# Reshaping a nanobody against a receiver domain

The surface this nanobody covers is a largely hydrophobic stretch of helix, strand and loop on a response regulator receiver domain-containing protein from Bacillales. All structures and binding outcomes here come from computation, not measurement.

Target: MEKIKVMLVDDNRELLDLMEEYFEDQSDLEVVGKAYNGNECIDFLNETIPDVLVLDIIMPHMDGLAVLSKIKENSKTKSVQVIMLTAFGQEDVTKKAVDLGASYFILKVSVK

Starting binder: QVQLVESGGGLVQAGGSLRLSCAASGSSISNYIMGWYRQAPGKQRELVAVINIFGQTEYADSVEGRSTISSDNAKNTVYLQLSSLKPEDTAVYYCNAIEGGWRPYGEPYSYWGQGTQVTVSS

A model of the two together, with the target as the first chain:
Amino acid sequence: MEKIKVMLVDDNRELLDLMEEYFEDQSDLEVVGKAYNGNECIDFLNETIPDVLVLDIIMPHMDGLAVLSKIKENSKTKSVQVIMLTAFGQEDVTKKAVDLGASYFILKVSVK
Amino acid sequence: QVQLVESGGGLVQAGGSLRLSCAASGSSISNYIMGWYRQAPGKQRELVAVINIFGQTEYADSVEGRSTISSDNAKNTVYLQLSSLKPEDTAVYYCNAIEGGWRPYGEPYSYWGQGTQVTVSS
């Protein structure tokens, strides 16, 4: 069975490196790209369609909800499974992500 | 379901150090956000340190620079190393585990230990 292609999106570069290590440890997963903001994420999706996108809910320039909305509105990307990275205290934003079509969530430790 | 047992508490002189242990059973800690909280008499329970499933850590301001949370997946145990202890660090310290892997929207299950007392004397 082909490995599940995972794209990681978060503005924290150290966290993305830790996440890459975590997901690469899973024998059925492959990290195919990393982006550090919403614009880089969209640029990557113009070139490559992953199976799963792990997306930070708050990022500079284009926030995670805006990225999620763009992905679900685009016929090429709307089938991508989106996992939102959330933090404690982000319940209102998390609910909006559900309404926009996010399927799964991962709690991350909120960095100041 | 995970069961958590804290140990390593006790009476320590100010300026000293202490290592708290949280032994987990029933599930692997690698799938949980693990944390240490404390509650002093008459105060609300407060976060001390947390480590997520990716290994990223966060500390309360009151212990930053003098505490370290770490995990040993082989022993299924989480540690809190405290140094430069002050009387205001006196509290019951609790280990916490929150389901941390990817999951559908909803409140994750949270598990608590029974606590271990730390008393810092002058």

Numbering runs sequentially along each chain, without an antibody scheme. Each candidate makes one or more swaps in the binder and is compared with the baseline, the best design so far.

## 1. F54->L/Y105->W

Q: Which way does F54->L/Y105->W move predicted binding?

A: Steeply downward, and no reliable complex emerges. In the baseline, CDR2's F54 nestles among target L15, L18, M19, Y22, F23 and I106, while CDR3's Y105 meets target T94, V98 and F105. Leucine offers less surface and tryptophan needs more room, so either swap could be responsible.

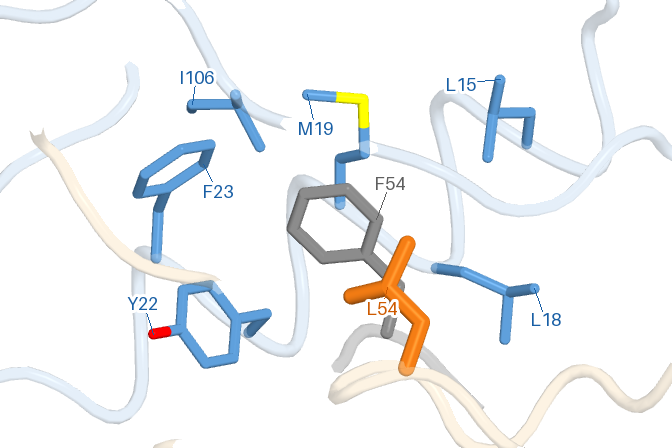
F54->L beside target L15, L18, M19, Y22, F23 and I106, with the old side chain gray, the new one orange and target residues blue. The close-ups each come from a single predicted structure, whose polar contacts are dashed; the discussion ignores those that don't recur across predictions.

## 2. F54->V/W102->I

Q: What does F54->V/W102->I do to modelled binding?

A: It leaves it about unchanged, so the baseline stays. V54 keeps target L18, M19 and Y22 but loses L15, F23 and I106. In CDR3, I102 retains target I83 and I106 and trades F23 for Y104. Smaller hydrophobic residues can evidently serve here, at least in this combination.

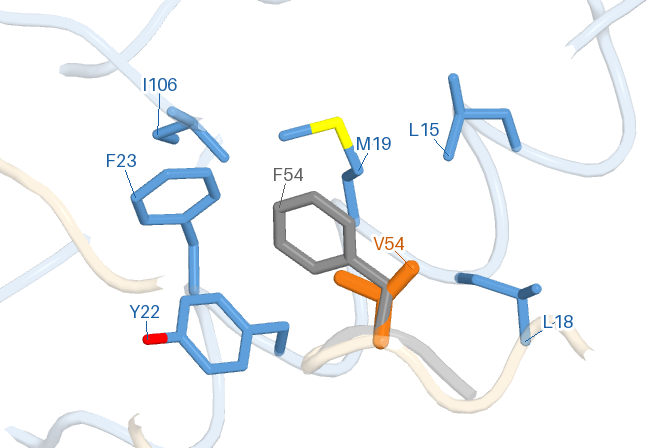
F54->V among target L15, L18, M19, Y22, F23 and I106.

## 3. Q56->F/G100->R

Q: True or false: Q56->F/G100->R costs the binder some predicted binding.

A: True, a great deal, and its placement becomes uncertain. CDR2's Q56 originally rests against target L15, and CDR3's G100 just grazes target I106 and L107. Both replacements add bulk, and arginine brings charge near hydrophobic residues, but their effects cannot be separated.

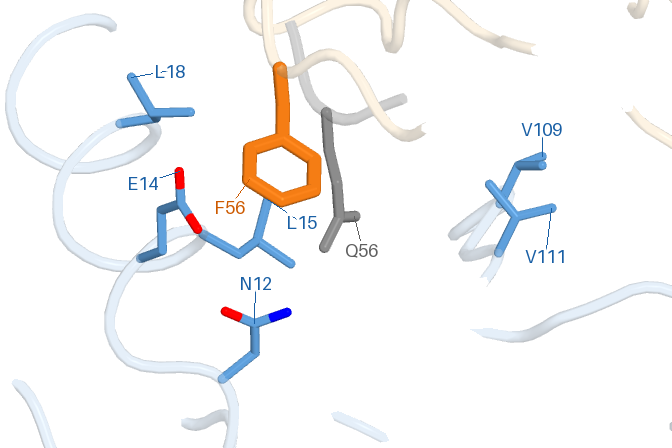
Q56->F near target N12, E14, L15, L18, V109 and V111.

## 4. I53->G

Q: Is I53->G worth pursuing for binding?

A: No, it is predicted to bind far worse, with no dependable docking. CDR2's I53 lies against the ring of target Y22. Glycine removes that hydrophobic contact and may also loosen the loop that presents binder F54.

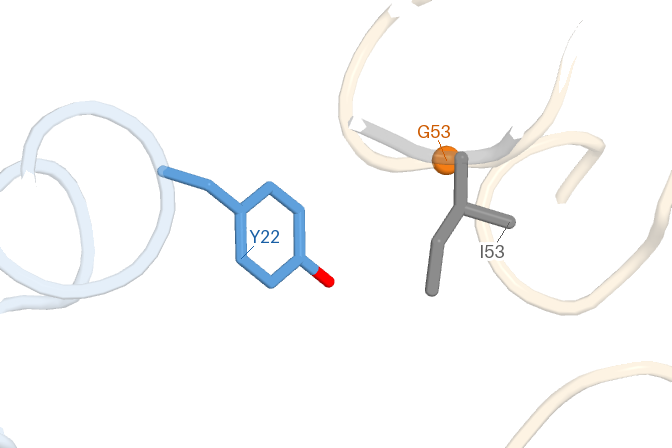
I53->G next to target Y22.

## 5. V50->L/F54->W

Q: Where does V50->L/F54->W land relative to the baseline?

A: Below it in predicted binding. In CDR2, L50 touches target V109 just as valine does. W54 keeps target L15, M19, Y22 and I106 and reaches L85, but gives up L18 and F23. The larger ring may suit the pocket less well, though L50 could also contribute.

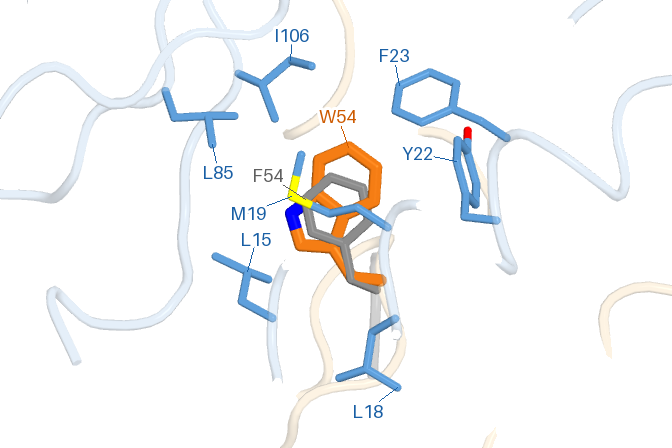
W54 replacing F54 amid target L15, L18, M19, Y22, F23, L85 and I106.

## 6. G100->V

Q: In which direction does G100->V shift computed binding?

A: Downward. Glycine skims target I106 and L107, whereas valine only brushes I106, and nearby binder W102 loses its hold on target F23, I83 and I106. A branched side chain at 100 probably disturbs how CDR3 settles.

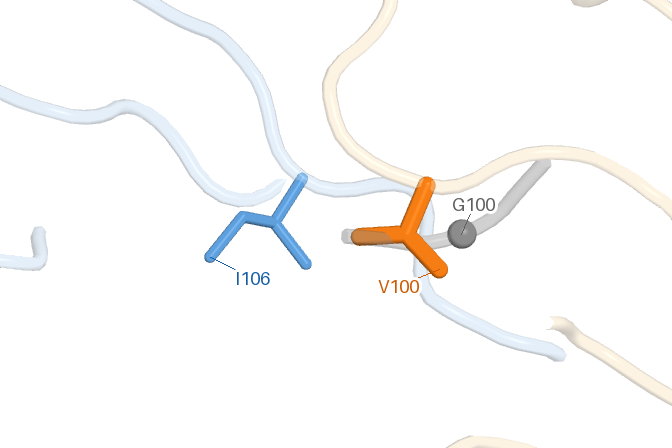
G100->V beside target I106.

## 7. F54->Y/E58->N

Q: How does F54->Y/E58->N affect predicted binding?

A: It impairs it severely, leaving no trustworthy pose. Tyrosine would bring a hydroxyl into the oily pocket around binder F54. Asparagine shortens and neutralizes CDR2's E58, which leans on target V109. Either might account for the drop.

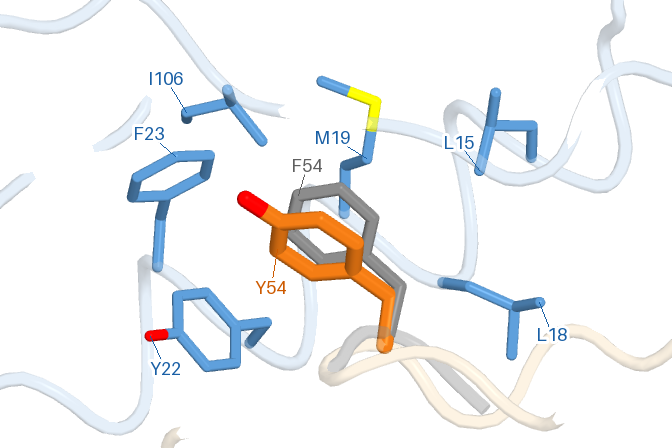
The F54->Y variant laid onto the earlier design's pose, with target L15, L18, M19, Y22, F23 and I106.

## 8. F54->S

Q: True or false: F54->S gives up some modelled binding.

A: True, the predicted loss is large, and the binder has no clear position. This swap isolates position 54. Small, polar serine presumably cannot cover target L18, M19 and Y22, which even valine reaches in candidate 2.

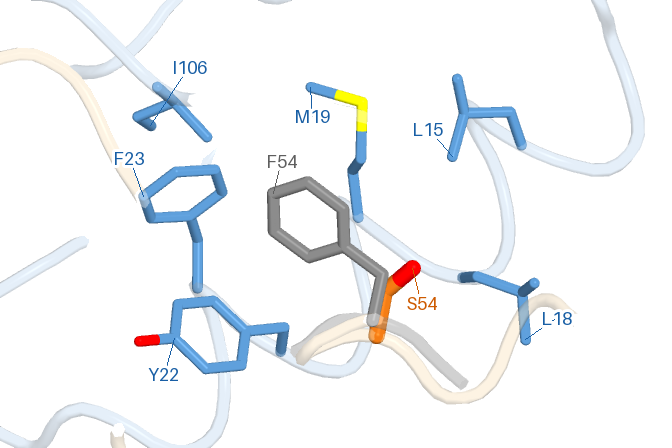
The F54->S variant overlaid on the earlier design's pose, with target L15, L18, M19, Y22, F23 and I106.

## 9. F54->M/P104->W

Q: Does F54->M/P104->W merit pursuing?

A: No, computed binding is far worse and the complex is unresolved. Methionine is hydrophobic but more flexible than the ring it replaces. CDR3's P104 sits against target Y104, and tryptophan both adds bulk and removes proline's backbone restraint. Neither swap can be singled out.

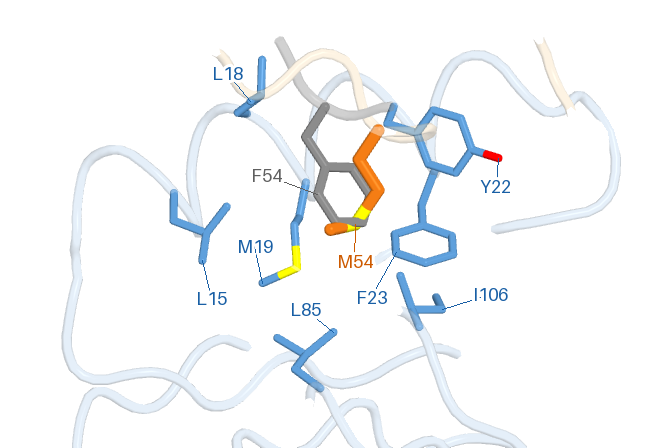
F54->M among target L15, L18, M19, Y22, F23, L85 and I106.

## 10. E58->L/P104->A

Q: How does E58->L/P104->A compare with the baseline?

A: Its predicted binding is on par, so neither swap is kept. L58 preserves the contact with target V109, which binder Q56 now also reaches. A104 leaves target Y104 for V98 and S103, forming a backbone hydrogen bond with S103.

The backbone bond to target F105 passes from binder R103 to W102, whose side chain exchanges target F23 and I83 for T86. Gains and losses appear to cancel.

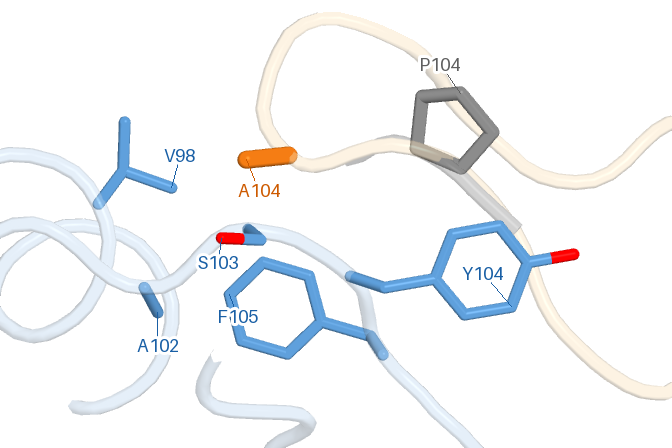
P104->A near target V98, A102, S103, Y104 and F105.

## 11. W102->Y

Q: Which way does predicted binding go with W102->Y?

A: Upward, and this candidate becomes the baseline. Where tryptophan touches target F23, I83 and I106, tyrosine lies against F105 and L107 and takes over binder R103's backbone bond to F105. Binder G100 adds a backbone bond to target L107.

Elsewhere, binder Q56 reaches target V109 and binder E58 hydrogen-bonds to target S110, while binder P104 and Y105 lose target Y104 and T94, respectively. Candidate 10 shifts the F105 bond without benefit, so the fuller pairing of CDR3 with the target strand is a likelier explanation.

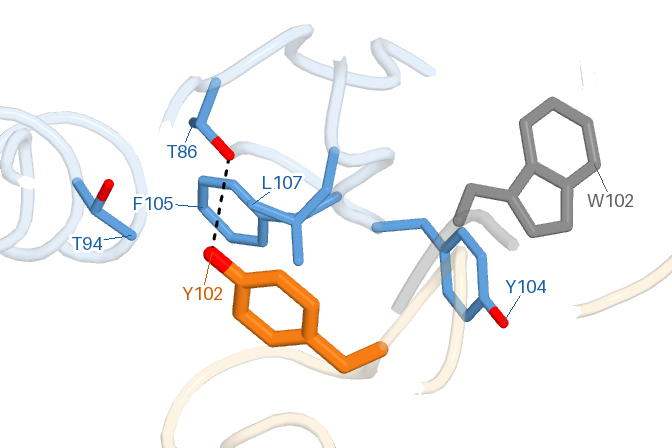
W102->Y with the old binder laid onto the new pose, showing target T86, T94, Y104, F105 and L107.

## 12. V50->F/G100->R

Q: What effect does V50->F/G100->R have on computed binding?

A: It weakens it greatly, and no convincing arrangement is found. Phenylalanine could crowd target V109, and arginine could disrupt position 100's backbone bond to target L107. Arginine also features in candidate 3's decline, which makes it suspect, but neither candidate tests it alone.

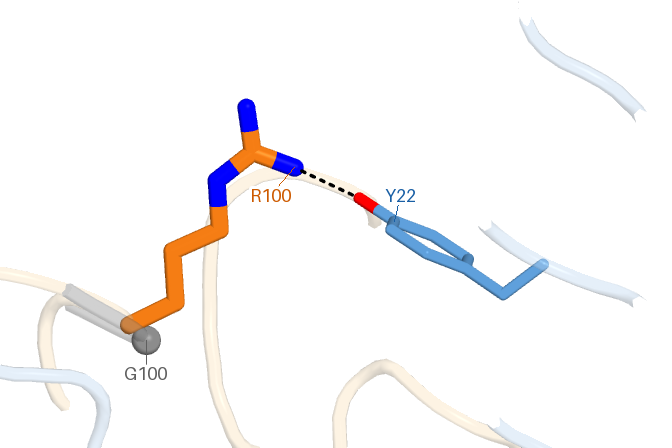
G100->R shown with target Y22.

## 13. Q56->N

Q: True or false: Q56->N sacrifices some predicted binding.

A: True. The amide remains, but on a shorter side chain that meets target L18 instead of V109. Binder F54 also loses target L15, and binder E58 loses its hydrogen bond to target S110. Glutamine's reach seems to help seat CDR2.

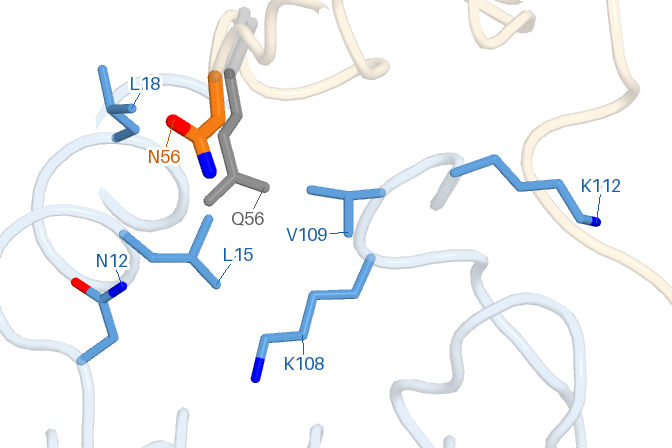
Q56->N near target N12, L15, L18, K108, V109 and K112.

## 14. I33->F

Q: Is I33->F worth taking forward?

A: Not for binding, which is predicted to be about the same. In CDR1, isoleucine touches target L107, and phenylalanine extends this to F88 and V109. Binder Q56 gains a hydrogen bond to the backbone of target V109. However, binder E58 loses target S110 and binder P108 loses target L107, perhaps offsetting the broader coverage.

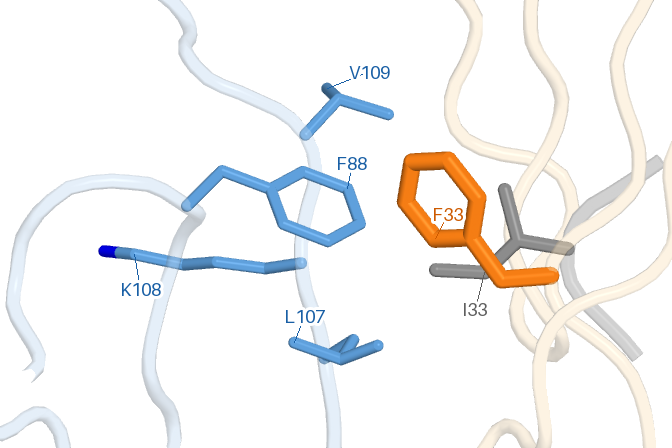
I33->F beside target F88, L107, K108 and V109.

## 15. I33->L/I53->E

Q: Where does I33->L/I53->E stand against the baseline?

A: Far below it in modelled binding. L33 still meets target L107 and E53 still meets target Y22, although a charged residue is probably a poorer partner for that ring.

CDR3's backbone bonds to target F105 and L107 both vanish, as does binder E58's bond to target S110. Binder N52 and I98 pick up target L107, by a hydrogen bond and a hydrophobic contact respectively. The lost strand pairing may explain the fall, but which swap triggers it is unclear.

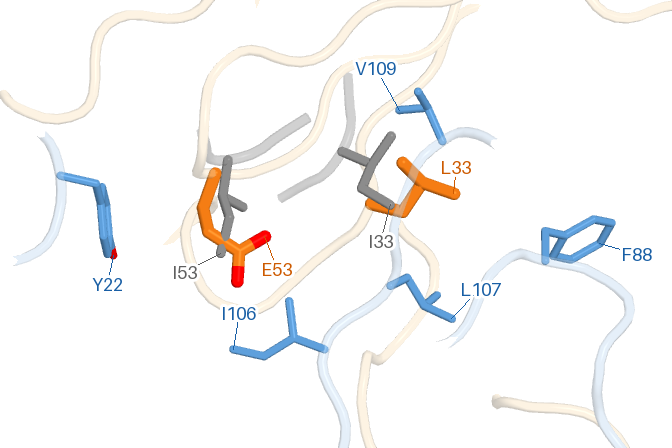
I33->L/I53->E with target Y22, F88, I106, L107 and V109.

## 16. G100->A/Y102->F

Q: In which direction does G100->A/Y102->F take computed binding?

A: Upward, and both swaps enter the baseline. The backbone bonds to target L107 and F105 persist, and F102 adds target T86 and T94 to its contacts with F105 and L107. Dropping the hydroxyl may let the ring settle closer, while alanine may steady the loop without valine's bulk. The credit belongs to the pair.

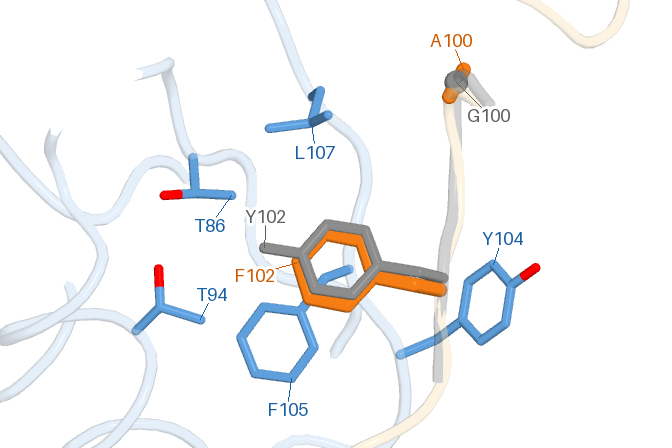
G100->A/Y102->F near target T86, T94, Y104, F105 and L107.

## 17. F102->W/E107->D

Q: What does F102->W/E107->D do to predicted binding?

A: It impairs it. W102 keeps target T86, F105 and L107 and the backbone bond to F105, but misses T94. Binder P108 loses target L107. CDR3's residue 107 makes no lasting target contact as either glutamate or aspartate, so any effect it has is presumably indirect.

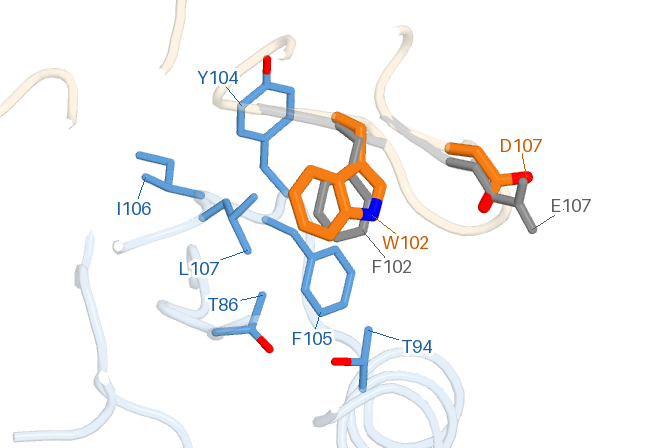
F102->W/E107->D with target T86, T94, Y104, F105, I106 and L107.

## 18. I33->V/F102->W

Q: True or false: I33->V/F102->W costs some modelled binding.

A: False; predicted binding improves, and both swaps join the baseline. V33 keeps target L107 but releases F88, and binder I98 gains target L107 as binder P108 loses it.

W102 makes the same contacts as in candidate 17, so the opposite outcomes point to the accompanying swaps. Valine may leave I98 more room, though the contacts do not settle this.

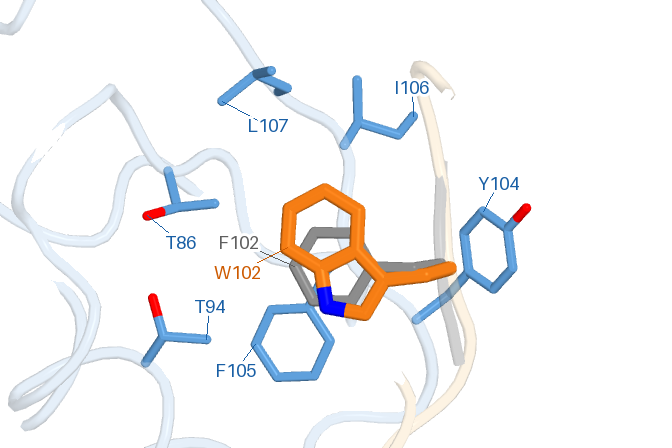
F102->W beside target T86, T94, Y104, F105, I106 and L107.

## 19. G55->S

Q: Is G55->S worth pursuing?

A: Not for binding, which is computed to be essentially unchanged, so the baseline stands. Glycine and serine at this CDR2 position both make only glancing contact with target L18, suggesting that a small side chain has room but little to do.

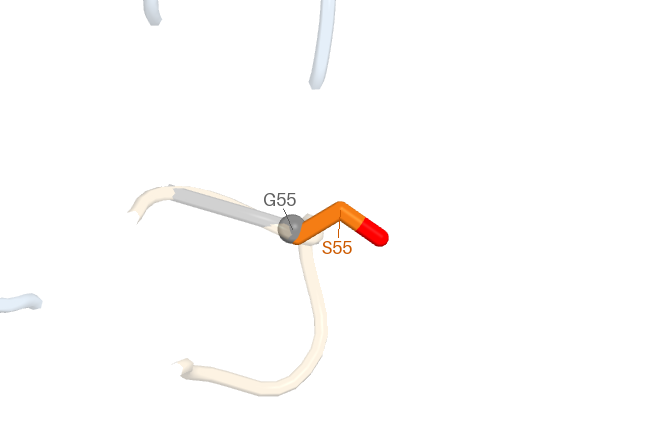
G55->S, with no target residue close enough to be drawn.

## What this target wants

The best design is candidate 18: QVQLVESGGGLVQAGGSLRLSCAASGSSISNYVMGWYRQAPGKQRELVAVINIFGQTEYADSVEGRSTISSDNAKNTVYLQLSSLKPEDTAVYYCNAIEAGWRPYGEPYSYWGQGTQVTVSS

It has a confidently modelled interface and is predicted to bind far better than the start, yet differs only by I33->V/G100->A. Position 102 returns to tryptophan, now lying against target T86, F105 and L107 instead of F23, I83 and I106.

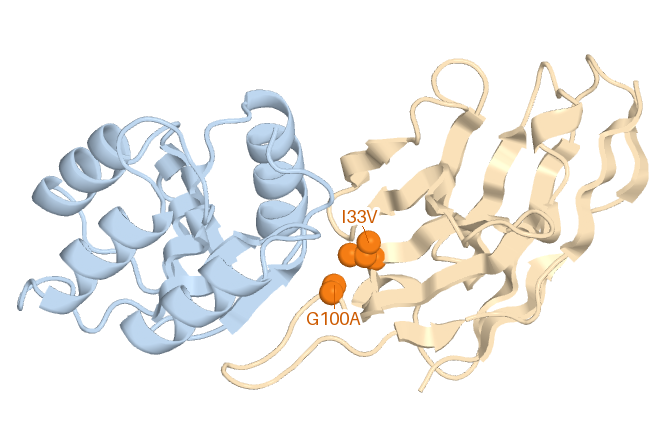
The whole final complex, with the target pale blue, the binder pale orange and the side chains that differ from the start as orange spheres.

In CDR2, the predictions favor a hydrophobic residue at 54 for the pocket around target M19, Y22 and F23. Phenylalanine is the best supported, although valine holds up in one pairing. They also favor isoleucine at 53 against target Y22 and glutamine's length at 56. Binder V50, N52 and E58 gather around target V109.

In CDR3, they favor backbone pairing with target L107 and F105, through a small residue at 100 and an aromatic one at 102. The best ring depends on the accompanying swaps. Hydrophobic V33 and I98 on the binder cover target L107, while binder P104 and Y105 cover target V98.

The predictions argue against glycine at 53, serine at 54, asparagine at 56 and valine at 100. Arginine at 100, glutamate at 53 and larger residues at 50 also look unfavorable, though they appear only alongside other swaps.